Side-chain substitutions in a minibinder against SdhE

The target was the FAD assembly factor SdhE from Wigglesworthia glossinidia brevipalpis.

Target sequence: MKIKNKSMVYWSCRRGMLELDIIINNFFKKEFDFLSNKEKIFFVNMLSYDDIYLYKCLIFNYEPKNKKIKKIIKLIKRSSFSFS

Starting binder sequence: SKDDEEFEGYFQILAKMSHDELVAASYDIIDTTESADVLVELTLIIILAFQVLLPRNRGNKAAYDRSNEALEDVLDYAEENLDELEAEEAANN

Folding the sequences together gives this model.
Amino acid sequence: MKIKNKSMVYWSCRRGMLELDIIINNFFKKEFDFLSNKEKIFFVNMLSYDDIYLYKCLIFNYEPKNKKIKKIIKLIKRSSFSFS
Amino acid sequence: SKDDEEFEGYFQILAKMSHDELVAASYDIIDTTESADVLVELTLIIILAFQVLLPRNRGNKAAYDRSNEALEDVLDYAEENLDELEAEEAANN
């Protein structure tokens, strides 16, 4: 991943809701570079979704119907319970 | 750096496009990219450009849904091409 593209993605990680901002930002900093090529695409596509939808998926445990979003939501939730 | 200006240039060009232009450009970019790493980088830029387009259609549900569906189709195509490139690169190693 080129540094400039990573900066553009980092800017897209900013959310208007504090809980989302913390969860998504921490995952990006910790895990993004280690994602597979497809998982990187899934993650950045997930950032196209609005705050309320993402809050439902990450905080209220709504299960997305889209398989790609479901996969990346699972990875974020898994990472949020890890210590490093 | 030179690489930084190139990627910002791609984004700025794509982000000014209409829906039809962005879709066509996206397929052209995917079709002409011969490196898995480069394809991933350009696909991320395509997604970011759609993120500019989608808010413009927020007040028109049909247009918003059409752009969202087009992005999903573009991403499916990118994934298929990525699979092919990764397989070719693995076979050559």

Binding was never measured; all structures and outcomes described here are computed predictions.

(1) The substitution T43->Y, in helix 3 of the binder, was predicted to impair binding. Threonine had rested against target I41, and tyrosine kept that contact while adding a hydrogen bond to target N45. Its neighbours shifted, however. Binder D37 and V40 gained contacts, but L44 lost target I41, I47 lost target N45, and Q51 lost its hydrogen bond to the backbone of target V44. The large ring may have bought its hydrogen bond at the expense of the fit along the helix. The starting design remained the parent, the best sequence so far and the basis of the next variant.

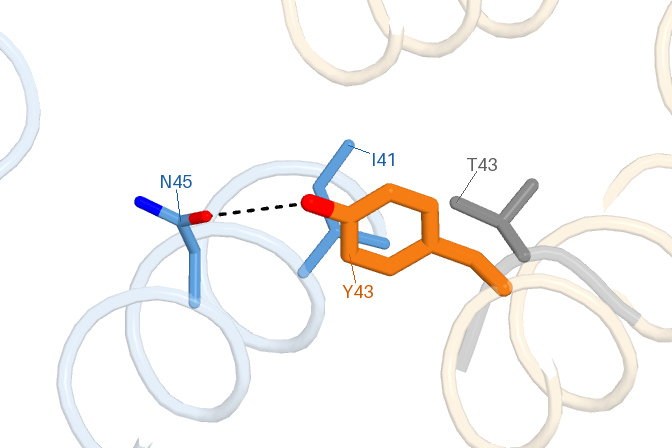
Binder T43->Y beside target I41 and N45, with the old side chain in gray, the new one in orange and target residues in blue. Here and below, any dashes link polar atoms that lie close in one sampled model; some don't hold up in repeat predictions, and the text doesn't count them.

(2) With T43->F, predicted binding was again reduced. Phenylalanine lay against target I41 as threonine had, while binder E72 traded its hydrogen bond to target N45 for one to Y49. Since the ring fell behind with or without a hydroxyl, bulk or shape seemed a likelier cause than polarity. T43 was retained.

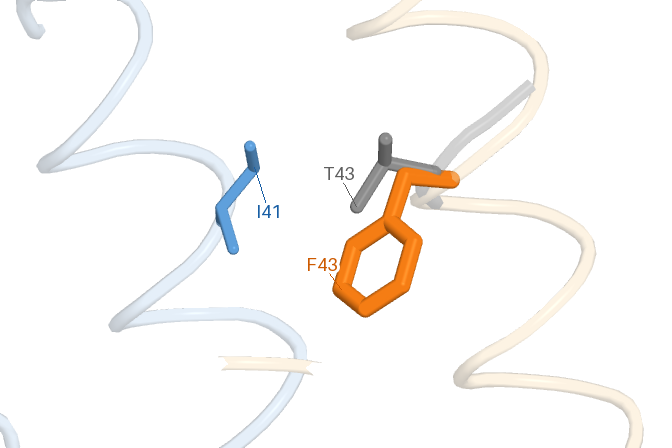
Binder T43->F beside target I41.

(3) The variant combining L75->V, E79->L and L82->V, all in helix 4, came out far ahead in the prediction. Glutamate 79 had lain against target F42 and K68 and formed a salt bridge with the lysine. Leucine gave up the bridge, kept both neighbours and also reached target K38 and I41. Valine 75 preserved the contact with target N45 and added K68, whereas valine 82 left target N37 and only grazed I41. Elsewhere, binder V40 met target I41, and E72 gained hydrogen bonds to target Y49 and N66. Leucine plausibly suited a patch built from isoleucine, phenylalanine and the hydrocarbon stems of lysines, although this variant could not divide the credit among its substitutions. It became the parent.

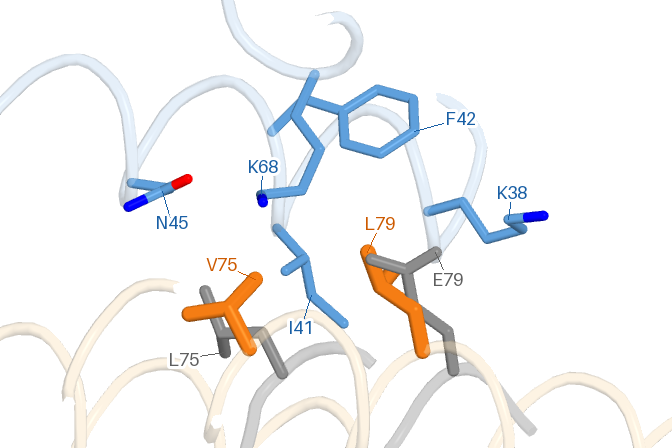
Binder E79->L and L75->V among target K38, I41, F42, N45 and K68.

(4) L71->N, in helix 4, left predicted binding essentially unchanged. Leucine had made only glancing contact with target N45 and S48, and asparagine formed a hydrogen bond to N45. Some contacts appeared elsewhere, but binder V75 lost target N45 and Q51 lost a hydrogen bond to target S12. An amide must shed water to bond across an interface, which may have helped cancel any gain. The substitution was not kept.

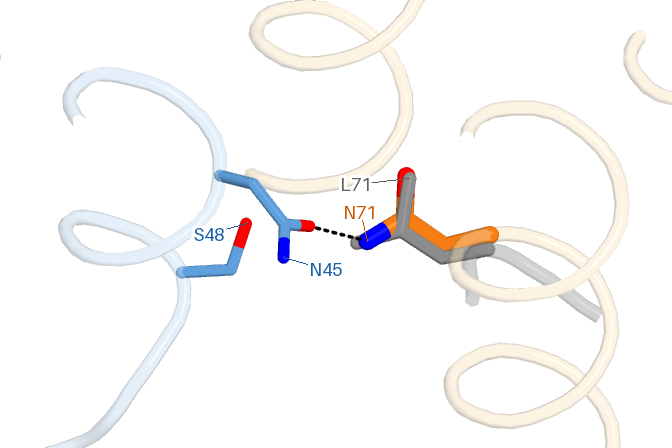
Binder L71->N near target N45 and S48.

(5) T43->K was predicted to impair binding severely. Lysine still touched target I41, but binder V40 and L44 both lost their contacts with it. Binder F11 also parted from target M8, while D3 and D4 found new partners in target S7 and W11. A long, charged side chain probably sat poorly beside the nonpolar I41 and disturbed the surrounding packing. Like the aromatic replacements, it was larger than the threonine, which stayed in the parent.

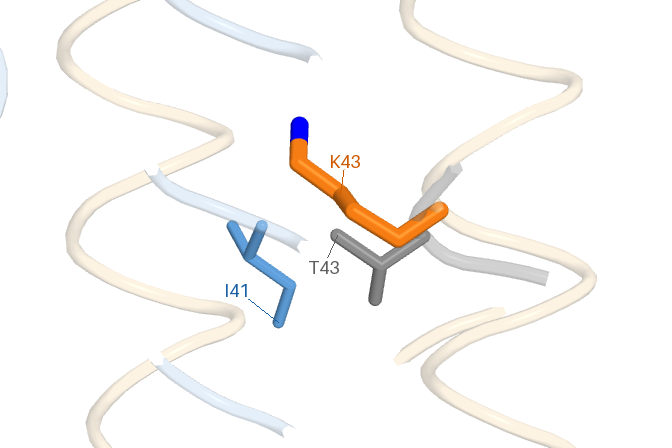
Binder T43->K beside target I41.

(6) Predicted binding was slightly improved by K2->L, in the binder's N-terminal loop. The lysine had had no consistent partner, and leucine merely brushed the target's own K2; binder F7 also gained contact with target M8. Removing a positive charge near a target lysine may have helped, but such sparse contacts offered no firm explanation. This variant became the parent.

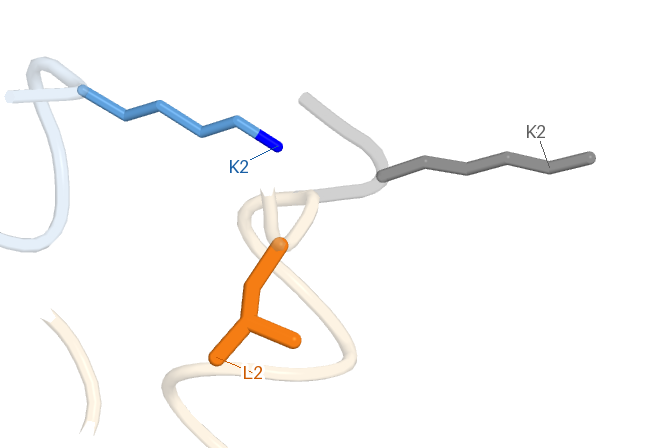
Binder K2->L near target K2, with the old binder superimposed on the new pose.

(7) The helix 4 pair D76->E and E86->T came out behind in the prediction. Glutamate 76 maintained the salt bridge that aspartate had made with target K68. Threonine 86 lost the hydrogen bond to target N37, presumably for lack of reach, and binder E72 lost its bond to target Y49. These losses could account for the result, although neither substitution was tested alone. Neither was carried forward.

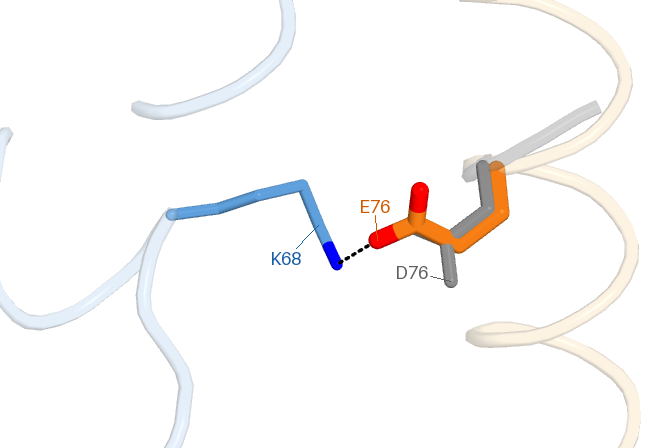
Binder D76->E beside target K68.

(8) L79->V slightly reduced predicted binding. Leucine had spanned target K38, I41, F42 and K68, whereas valine, shorter by one carbon, reached only K38 and I41. Contacts also shifted in helix 1, where binder F7 exchanged target M8 for K2. Because both side chains at position 79 were nonpolar, the comparison suggested that the length to cover the whole patch had some value of its own. The parent kept L79.

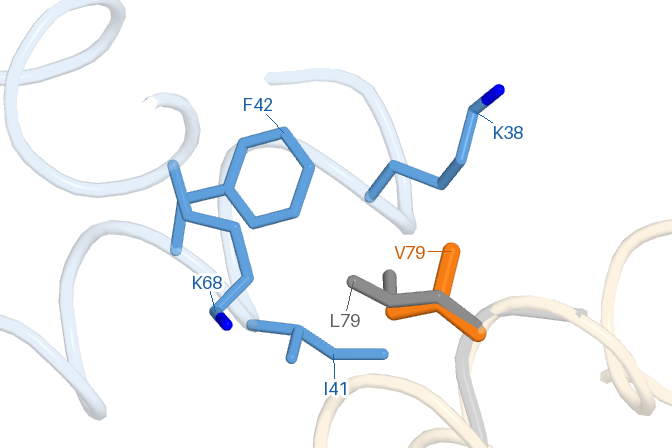
Binder L79->V among target K38, I41, F42 and K68.

(9) In helix 1, F7->H was predicted to impair binding. Phenylalanine had lain against target N5 and M8. Histidine kept N5 but left the methionine, contacting target K2 and K4 instead. Methionine generally pairs well with a nonpolar aromatic ring, and placing the smaller, more polar imidazole among lysines was probably a poor exchange. F7 was retained.

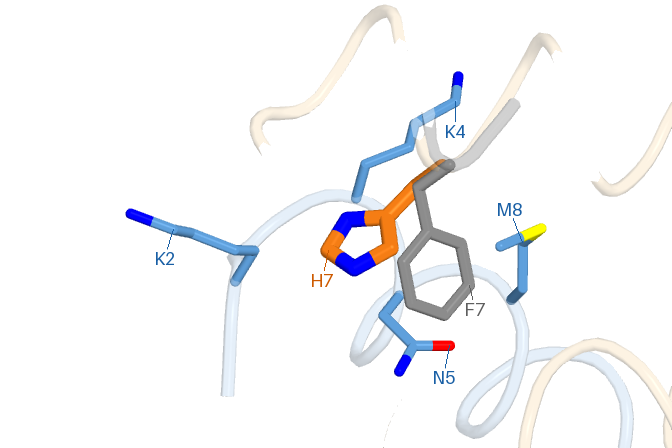
Binder F7->H near target K2, K4, N5 and M8.

(10) With D3->Q in the N-terminal loop and V40->S and Q51->Y in helix 3, predicted binding was reduced. Glutamine 3 formed a hydrogen bond to target K2, which aspartate had only skimmed. Serine 40 kept target N37 but lost I41. Glutamine 51 had made hydrogen bonds to target S12, S48 and the backbone of V44; tyrosine made none of these and leaned against target L47 and S48. An amide can donate and accept hydrogen bonds in a compact space, so its removal was a plausible cause, though the other substitutions may have contributed. The parent stood.

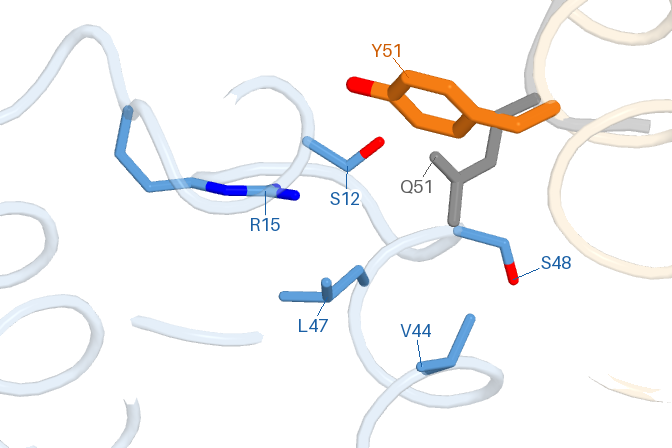
Binder Q51->Y among target S12, R15, V44, L47 and S48.

(11) V40->A in helix 3, together with N68->F in helix 4, came out slightly ahead in the prediction. Alanine stayed against target N37 and gave up I41. Asparagine 68 had scarcely reached target Y49, whereas phenylalanine settled against both S48 and Y49. Binder D37 also gained a hydrogen bond to target N37, and L44 gained contact with target K40. The benefit may have come from the aromatic pairing, from extra room around target N37, or from both. The two substitutions passed into the new parent.

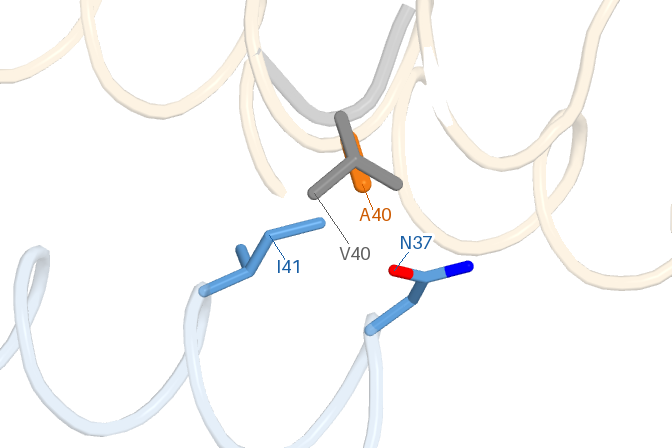
Binder V40->A near target N37 and I41.

(12) Predicted binding was about the same after A36->Q, in helix 3. Alanine had been at the margin of contact with target N37, and glutamine formed a hydrogen bond to it. At the same time binder E86 lost its bond to that residue, so one partner appeared simply to have replaced another. The parent kept A36.

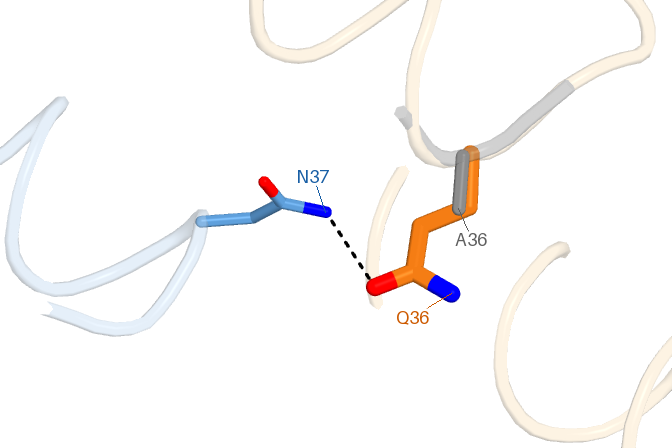
Binder A36->Q beside target N37.

(13) The variant carrying E8->Q in helix 1 and V75->W in helix 4 came out far behind in the prediction. Glutamate 8 had lacked a stable partner in the parent, and glutamine met target M8. Tryptophan kept valine's contacts with target N45 and K68 and extended to I41 and F42. Nearby, binder E72 lost its hydrogen bonds to target N45, Y49 and N66, while gaining contacts with target K68. The bulky indole may have displaced a polar network worth more than the added packing, although its effect was not separated from that of E8->Q. Both were discarded.

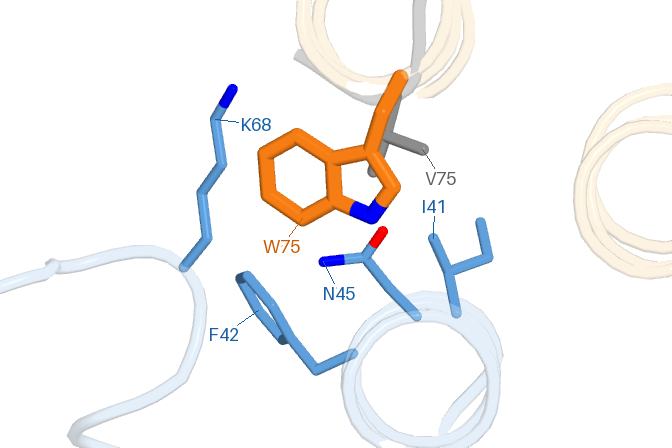
Binder V75->W among target I41, F42, N45 and K68.

(14) A40->L was predicted to impair binding. Leucine retained alanine's contact with target N37 and added K38. Among other shifts, binder D37 lost its hydrogen bond to target N37, and Q51 no longer lay closely against target S48. The D37 bond had also been absent from the earlier parent with valine at position 40, so a larger side chain here may have crowded it out. A40 was retained.

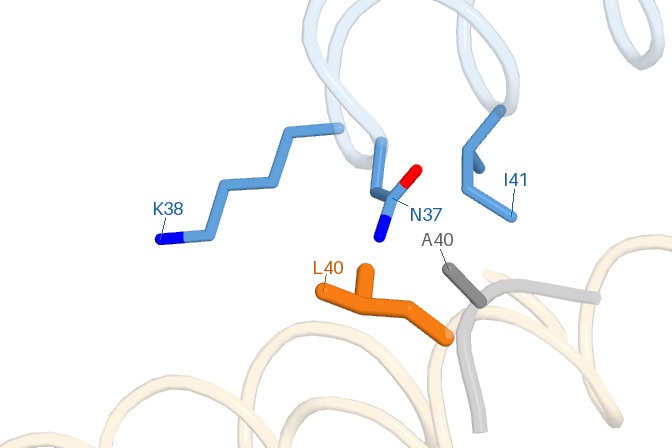
Binder A40->L near target N37, K38 and I41.

The best design overall was variant 11, which carried K2->L, V40->A, N68->F, L75->V, E79->L and L82->V. Its predicted binding was greatly improved over that of the starting design, and its interface was modelled with confidence.

Final binder sequence: SLDDEEFEGYFQILAKMSHDELVAASYDIIDTTESADVLAELTLIIILAFQVLLPRNRGNKAAYDRSFEALEDVVDYALENVDELEAEEAANN

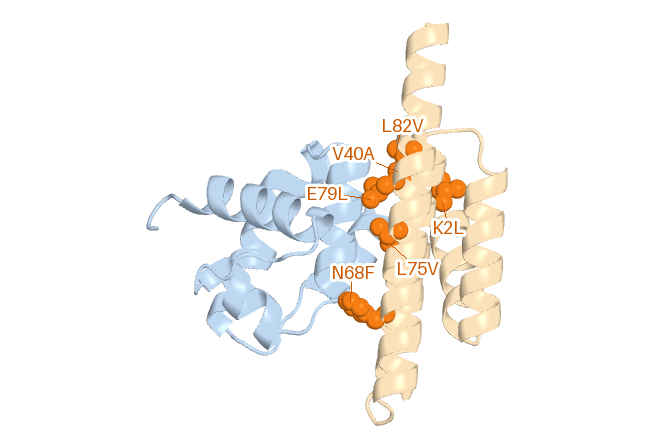
The whole final complex, with the target in pale blue, the binder in pale orange and the side chains that differ from the start as orange spheres.

The predictions favored a binder that covered the target helix around I41, F42 and V44 with side chains of moderate size. Binder T43, L44, I47 and L48 served this purpose from helix 3, joined by V75 and L79 from helix 4. Position 79 was best filled by a nonpolar residue long enough to span target K38, I41, F42 and K68. Aromatic rings had their place on the flanks, with binder F7 and F11 against target M8 and binder F68 against target Y49, although F68 was never tested alone.

Polar contacts completed the favored interface: the amide of binder Q51 bonded to target S12, S48 and the V44 backbone, and the carboxylate of binder E72 to target N45, Y49 and N66. The binder's acidic E72 and D76 paired with target K68, and D83 with target K38, while binder D37 and E86 bonded to target N37.

The predictions disfavored aromatic residues or lysine at binder position 43, leucine in place of alanine at 40, and histidine at 7. On the less certain evidence of combined substitutions, they also argued against tyrosine at 51, tryptophan at 75, and glutamate at 76 with threonine at 86. New hydrogen bonds from positions 36 and 71 brought no net gain. On the whole, the models favored nonpolar contact that fitted the available space and left the existing hydrogen bonds in place.